Changing a nanobody against a DUF4160 domain protein

The target is a DUF4160 domain-containing protein from Chloroflexota.

Target sequence: MSPTVLNRREHGFDVRIYTKDHAPAHVHVFNGDNEAKVSLDPIAVIDNWGFSNRDIKNILELILKYQARLLQVWDTYHPIRQEGDEDDSSE

Starting nanobody, numbered sequentially along the chain: QVQLQESGGGLVQAGGSLRLSCAASGRTSSLSGMGWFRQAPGKEREFVAAIRFVDGSTYDADSVKGRFAISRDNAKNTVYLQMNSLKPEDTAVYYCAADDLPAPTTLASQYDYWGQGTQVTVSS

Modelled complex:
């Protein structure tokens, strides 16, 4: 099962949202051996591992285009604190 | 093609305020954002704040959140850093930087243009 929200074949980069990541909302962007971390609200580059400045520009254009969808997926995986968000250690 | 000039640095008592300015000149129409970095002696240059020109949105480092505010005069090619509640650990050379990215970046390597820096010294 892939956490990929936007895939590389269609968009040039794999954009992934992980259920285990914590706020603030962000994505991990991959192509080959390269990775970047980009926050969503507001959009900002947080970390870059191997991407060129041209790649980062292209990544940001993609994230800007799909920001609303990416935030919706983030919210699906990380719902705003609700009754069911209590510590599971109380099992 | 773009020149950045910082001003407004100086000596200030802890708890005080300073306002830094950064004026951009040259081919400024290609710029999409500006930001501030700082470097204390013996430390790496660190991100402080950035502003996006198209919508005025800002991104602040956690270390200055709530104390510093970046802003822009849309009629001029000038950004500001309002620094309040200054602490001795804010002592550094502050650098203005500019980029053509469509959103902010916290990574210094992604800024194309840099100023010469302005010294801020916060005494206890």
């Amino acid at each position: 099962m892939s956490p990929t929200v936007l895939n590389r074949r269609e968009h040039g980069f794999d954009v992934r949202i992980y259920t285990k990541d914590h706020a603030p909302a962000h994505v991990h962007v991959f192509n080959g051996d390269n990775e970047a971390k980009v926050s969503l609200d507001p959009i900002a580059v947080i970390d870059n591992w191997g991407f060129s400045n041209r790649d980062i520009k292209n990544i940001l254009e993609l994230i800007l285009k799909y920001q609303a969808r990416l935030l919706q997926v983030w919210d699906t995986y990380h719902p705003i604190r609700q009754e069911g968000d209590e510590d599971d250690s109380s099992e | 093609q773009v020149q950045l000039q910082e001003s407004g640095g100086g000596l200030v008592q802890a708890g005080g305020s300073l306002r830094l300015s950064c004026a951009a000149s040259g081919r400024t129409s290609s710029l999409s954002g500006m930001g501030w970095f700082r470097q204390a002696p013996g430390k790496e240059r660190e991100f402080v704040a950035a502003i996006r020109f198209v919508d005025g949105s800002t991104y602040d480092a956690d270390s200055v959140k709530g104390r510093f505010a970046i802003s822009r005069d849309n009629a001029k090619n000038t950004v500001y850093l309002q620094m309040n509640s200054l602490k001795p650990e804010d002592t550094a050379v502050y650098y203005c930087a500019a980029d053509d990215l469509p959103a902010p970046t916290t990574l210094a390597s992604q800024y194309d243009y840099w100023g010469q820096g302005t010294q801020v010294t916060v005494s206890s």

Every structure here, and every gain, loss or lack of effect, is estimated by computation rather than measured.

Trial 1 is P102K. In the binder's CDR3 loop, Pro102 rests against a target helix at Lys57, Leu60, Glu61 and Leu64. What happens when it becomes lysine?

Prediction: The change is predicted to destabilize the complex severely, and no reliable binding arrangement emerges. Proline is compact and restrains the backbone, so a long, flexible, charged residue may sacrifice both the fit and the loop's shape.

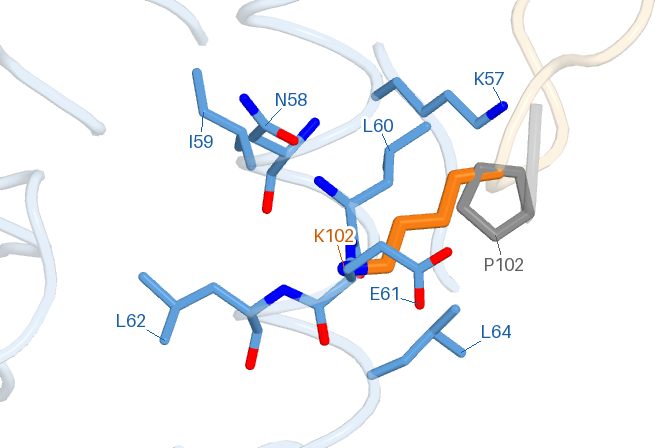
P102K, overlaid on the earlier pose near target Lys57, Leu60, Glu61 and Leu64, with the old side chain gray, the new one orange and the target blue. The close-ups each come from a single predicted structure, whose polar contacts are dashed; the text goes by what most predictions agree on, which may be fewer bonds.

Trial 2 is T105A. Further along CDR3, Thr105 lies against Val45 in a target strand. How much does shortening it matter?

Prediction: Binding is predicted to fall sharply, and the binder cannot be placed with confidence. Threonine's branched side chain favors an extended backbone and offers surface to Val45, and alanine probably does less of both.

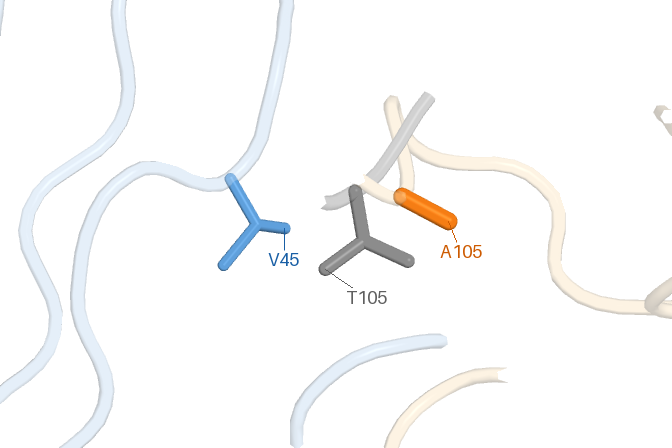
T105A, overlaid on the earlier pose beside target Val45.

Trial 3 is L101Y+P104M. In CDR3, Leu101 touches the target's Lys57 and Leu60, while Pro104 makes a backbone hydrogen bond with its Val45. How do tyrosine and methionine fare?

Prediction: The modelled interface deteriorates badly, leaving no trustworthy contacts. Tyrosine may crowd the helix or methionine may loosen the loop, but this pairing cannot separate them.

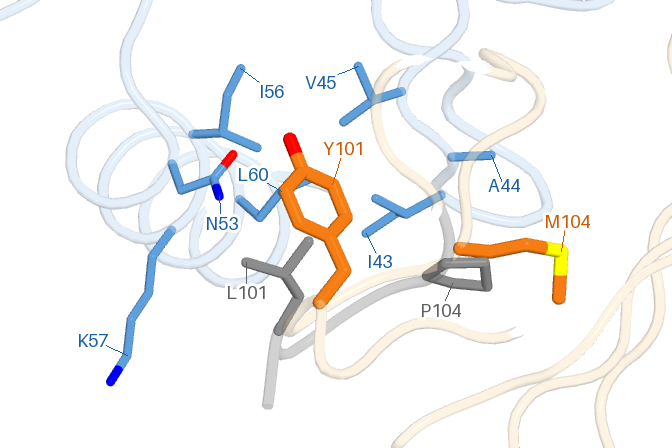
L101Y+P104M near target Ile43, Ala44, Val45, Lys57 and Leu60.

Trial 4 is Y59F+P102Y. Tyr59, in CDR2, leans on the target's Pro42, Ala44 and Ile46, and Pro102 meets the helix. What follows from removing a hydroxyl at one site and adding an aromatic ring at the other?

Prediction: The pair is far inferior by the score, with no dependable pose. Replacing proline is the more drastic change and the likelier cause, although the lost hydroxyl is not tested separately.

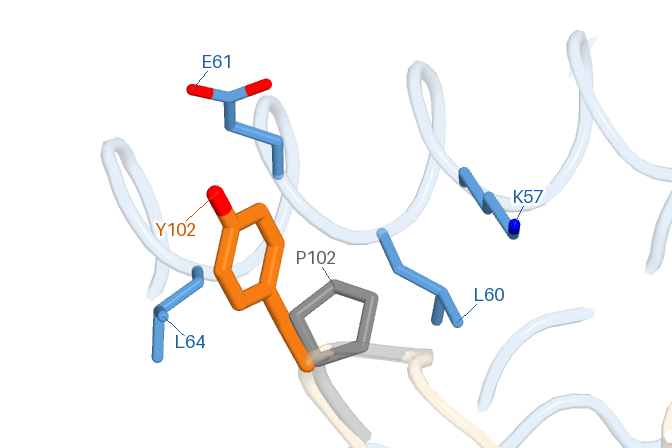
The P102Y change near target Lys57, Leu60, Glu61 and Leu64.

Trial 5 is P102I+A103V. Next to the helix-facing Pro102, the binder's Ala103 nestles against target Ile43 and Leu60. What do larger hydrophobic residues do here?

Prediction: Together they are predicted to impair binding greatly, and the binder's placement becomes uncertain. Their chemistry matches the surroundings, so shape may be the difficulty: both branch right beside the backbone, where space could be short.

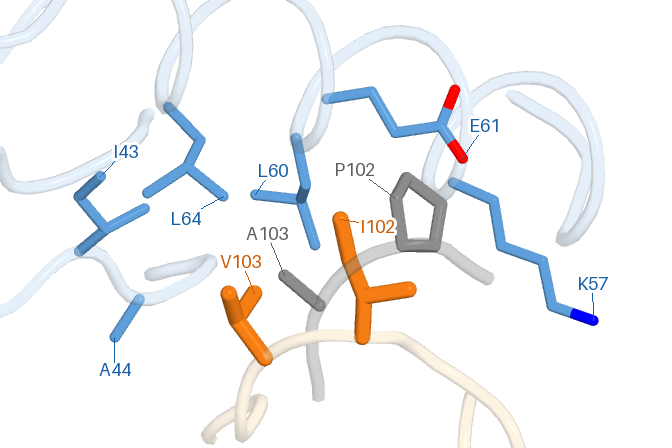
P102I+A103V near target Ile43, Lys57, Leu60, Glu61 and Leu64.

Trial 6 is D100F. Asp100, in CDR3, forms a salt bridge with the target's Lys57. What if phenylalanine takes its place?

Prediction: Predicted binding is greatly reduced, and no convincing complex forms. Phenylalanine removes the charge and puts a bulky nonpolar ring where a small polar group sat, and either could be responsible.

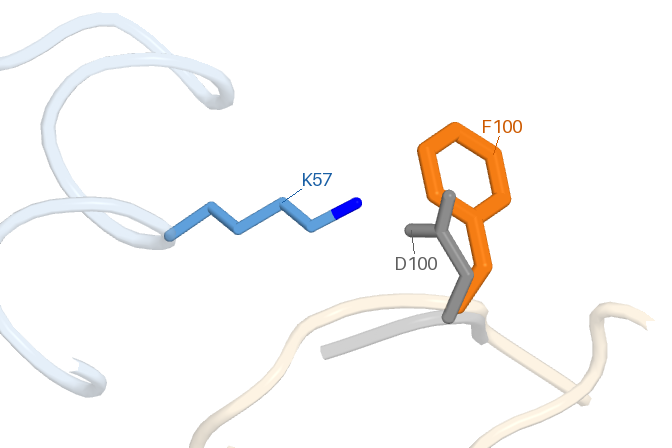
D100F, overlaid on the earlier pose beside target Lys57.

Trial 7 is L31I. Leu31, in CDR1, has no lasting contact with the target. What does exchanging it for its isomer do?

Prediction: The change is predicted to stabilize the complex. Ile31 makes no lasting contact either, so the interface does not explain the gain. The L31I design becomes the running best.

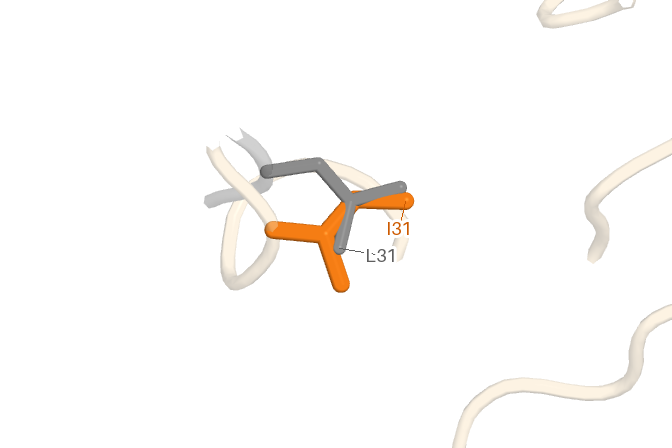
L31I, with no target residue near enough to be drawn.

Trial 8 is P102Y. In the running best, Pro102 touches the target's Lys57, Leu60 and Leu64. How does tyrosine behave there with Tyr59 left intact?

Prediction: The modelled interface deteriorates sharply and the pose is unreliable. The ring probably cannot reproduce proline's compact fit. This change could account for trial 4 by itself, which leaves the effect of Y59F unknown.

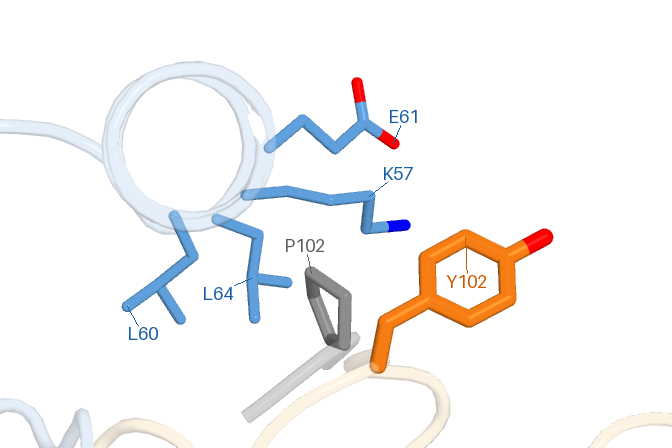
P102Y, overlaid on the earlier pose near target Lys57, Leu60, Glu61 and Leu64.

Trial 9 is L101Y. The binder's Leu101 now lies against Ile56, Lys57 and Leu60 on the target helix. What does tyrosine do on its own?

Prediction: A large loss of binding is predicted, with no credible docking of the binder. Leucine seems suited to these aliphatic surfaces, which include the stem of Lys57, whereas a flat ring tipped with a hydroxyl may be too long or too polar. Trial 3 therefore says little about methionine at 104.

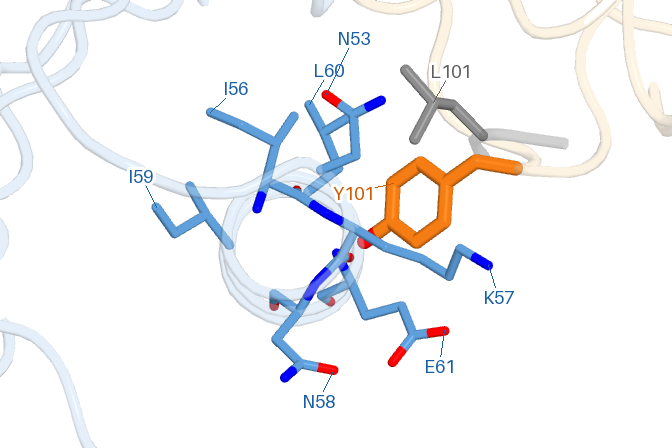
L101Y, overlaid on the earlier pose near target Ile56, Lys57 and Leu60.

Trial 10 is D100N. Asp100 still pairs with the target's Lys57. What happens when the charge goes but the shape stays?

Prediction: Predicted binding is essentially unchanged, and the running best keeps aspartate. Asn100 only grazes Lys57, so the salt bridge appears dispensable. Phenylalanine's trouble in trial 6 was more likely its bulk or nonpolar character.

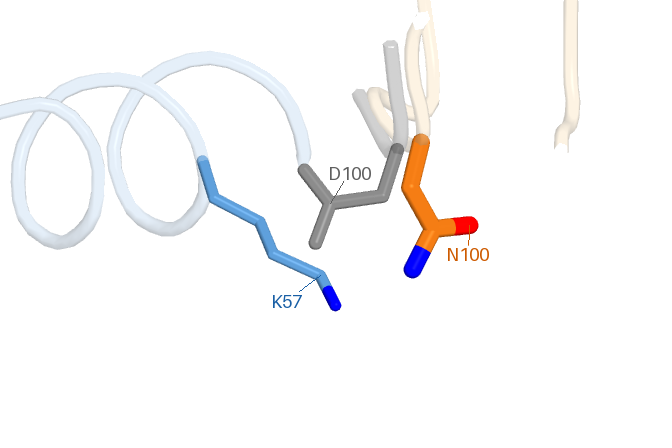
D100N beside target Lys57.

Trial 11 is P102T. Pro102 sits against the target's Lys57, Leu60 and Leu64. How does a residue of similar size, threonine, compare?

Prediction: The variant is far inferior by the score and has no well-defined pose. Similar size is apparently not enough, perhaps because threonine lacks the backbone restraint and brings a hydroxyl toward the leucines.

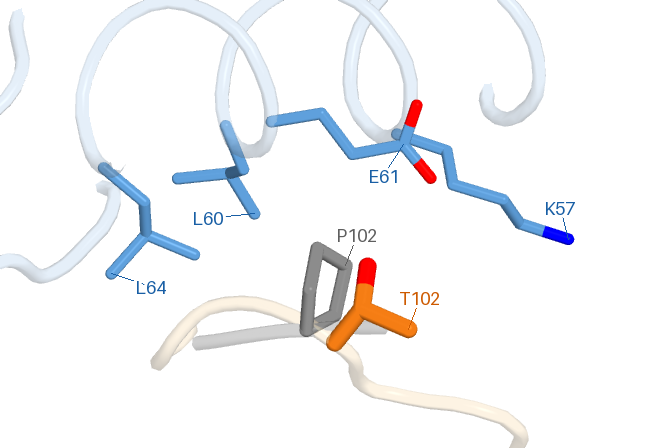
P102T, overlaid on the earlier pose near target Lys57, Leu60, Glu61 and Leu64.

Trial 12 is D100V+S109R. Asp100 makes its salt bridge with target Lys57, while Ser109, later in CDR3, just brushes target Asn53. What do valine and arginine bring?

Prediction: The pair is predicted to destabilize the complex greatly, and its contacts cannot be read reliably. Valine may share phenylalanine's problem of being nonpolar, or arginine may be hard to accommodate. Neither is isolated here.

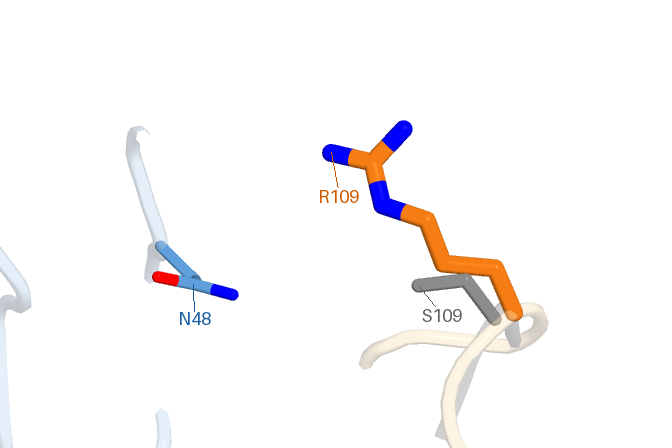
The S109R change, overlaid on the earlier pose near target Asn48.

Trial 13 is T106I. In CDR3, Thr106 hydrogen bonds to the backbone of target Val45 through both its own backbone and its hydroxyl. What happens when isoleucine replaces it?

Prediction: The modelled interface improves. Ile106 keeps the backbone bond and, in place of the hydroxyl bond, presses against target Ile46. Isoleucine preserves the branching that suits an extended chain, and the added hydrophobic contact probably outweighs the lost polar one. T106I joins L31I in the running best.

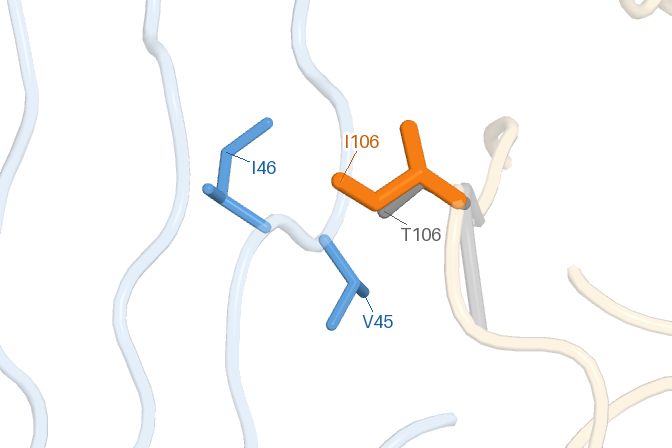
T106I beside target Val45 and Ile46.

Trial 14 is G56D+P104F. The binder's Gly56, in CDR2, has no persistent target contact, and Pro104 contributes a backbone hydrogen bond to target Val45. How do aspartate and phenylalanine fare?

Prediction: Predicted binding is greatly improved. Phe104 covers the target's Pro42, Ile43 and Ala44, keeps the bond to Val45 and adds a backbone bond to Ile43. Pro102 also regains its contact with Glu61, while Asp56 makes no lasting contact. Phenylalanine offers a broad nonpolar face and the backbone NH that proline lacks, which makes it the likelier contributor, though neither change is tested alone. Both enter the running best.

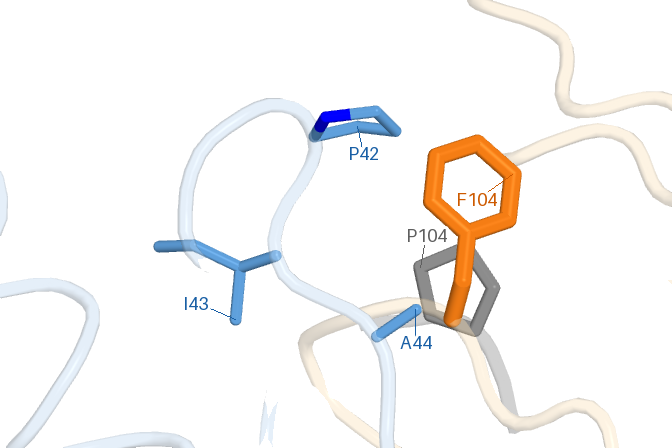
The P104F change beside target Pro42, Ile43 and Ala44.

Trial 15 is P102K again. In the new running best, Pro102 touches the target's Lys57, Leu60, Glu61 and Leu64. What does lysine do in this setting?

Prediction: It is predicted to impair binding, though less drastically than in trial 1. Lys102 lies against Glu61 and forms a salt bridge with it, but the contacts with Lys57, Leu60 and Leu64 disappear. An exposed charge pair seems poor compensation for proline's close fit.

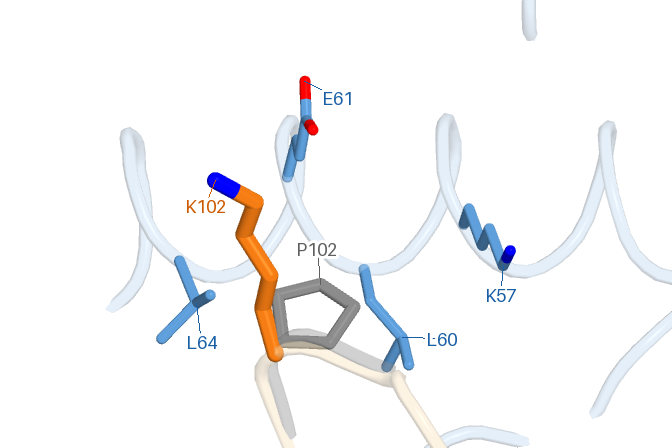
P102K near target Lys57, Leu60, Glu61 and Leu64.

Trial 16 is A103V. The binder's Ala103 is tucked against target Ile43 and Leu60. What is the effect of valine alone?

Prediction: The complex is predicted to be much less stable. Val103 touches the same residues, and binder Gln110 gains a hydrogen bond to target Asn53, but Pro102 loses contact with Lys57 and Glu61. The extra bulk plausibly levers the loop away from part of the helix, so a change can preserve its own contacts and still cost its neighbor's.

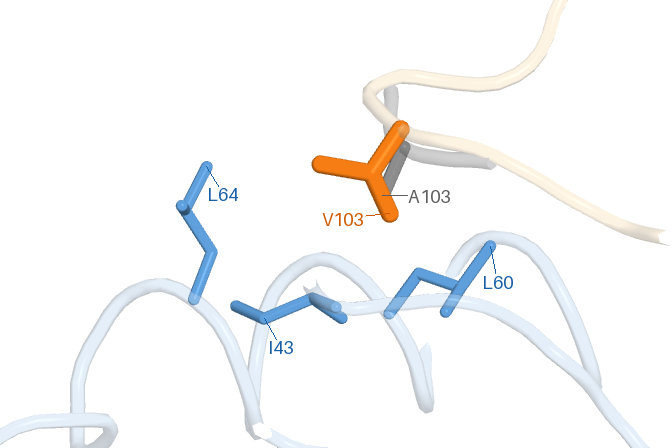
A103V near target Ile43, Leu60 and Leu64.

Trial 17 is P102V+I106T. Pro102 meets the target helix, while Ile106 bonds to the backbone of Val45 and lies against Ile46. What comes of valine at 102 with threonine restored at 106?

Prediction: By the score, this design is far inferior. Val102 retains Leu60, Glu61 and Leu64 but loses Lys57. Thr106 keeps the backbone bond and recovers its hydroxyl bond to Val45, giving up Ile46. The reversion undoes an earlier gain and valine removes proline's restraint, so both may contribute.

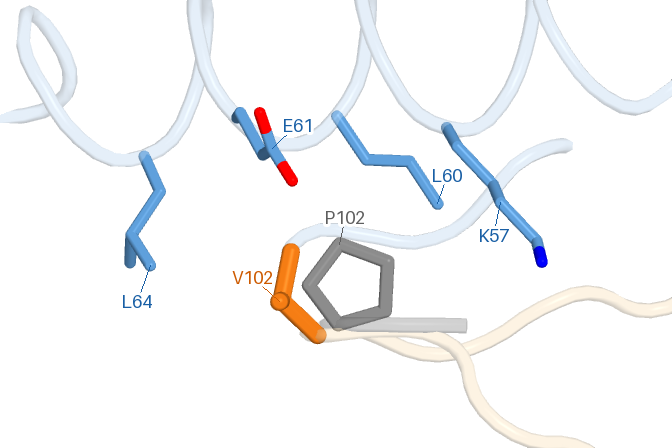
The P102V change near target Lys57, Leu60, Glu61 and Leu64.

Trial 18 is P102D. Pro102 contacts target Lys57 and Glu61 as well as Leu60 and Leu64. How does a negative charge fare among them?

Prediction: The modelled interface deteriorates markedly. Asp102 holds no steady contact, even with Lys57. A carboxylate is probably ill suited to the leucines and may be repelled by Glu61, on top of the loss of proline's shape.

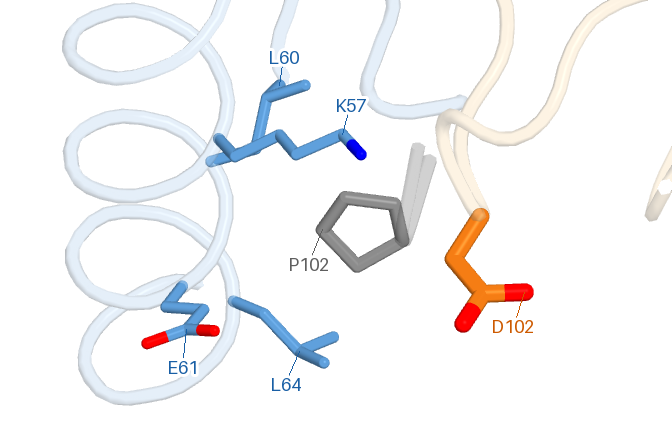
P102D near target Lys57, Leu60, Glu61 and Leu64.

The best design overall is the one from trial 14, carrying L31I+G56D+P104F+T106I. Its interface is modelled with confidence, and its predicted binding is far better than that of the starting nanobody.

Final sequence: QVQLQESGGGLVQAGGSLRLSCAASGRTSSISGMGWFRQAPGKEREFVAAIRFVDDSTYDADSVKGRFAISRDNAKNTVYLQMNSLKPEDTAVYYCAADDLPAFTILASQYDYWGQGTQVTVSS

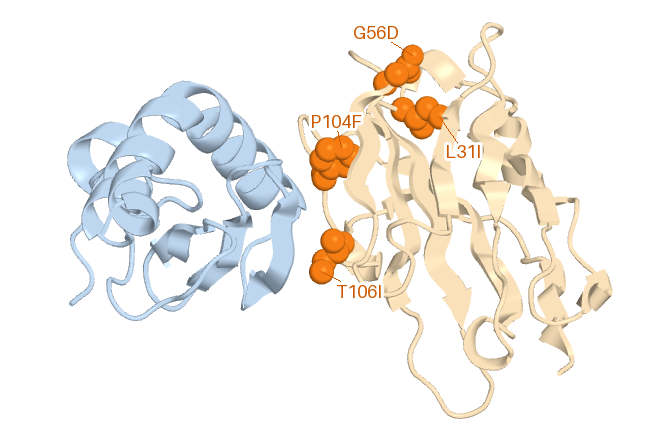
The whole final complex, with the target pale blue, the binder pale orange and the side chains that differ from the start as orange spheres.

What does this target want from a binder? The predictions favor a CDR3 that fits closely against the helix from Ile56 to Leu64 and pairs its backbone with the stretch from Ile43 to Val45. On the helix side, they favor a small polar residue at binder position 100, either aspartate or asparagine, followed by leucine at 101, proline at 102 and alanine at 103. Every design that replaces Pro102 fares worse, even one that gains a salt bridge.

On the strand side, the predictions favor nonpolar cover over intact backbone hydrogen bonds: phenylalanine at 104, threonine rather than alanine at 105, and isoleucine at 106. The binder's Tyr59, Leu107 and Gln110 complete the interface, although none is varied alone. Ile31 and Asp56 are retained without any contact that explains their value.

The changes to avoid, on these predictions, are nonpolar residues at 100, tyrosine at 101, any of the tested substitutes at 102, added bulk at 103 and trimming at 105. The modelled gains at the interface lie along the target's Pro42 to Ile46, while the helix side favors keeping the shapes already there.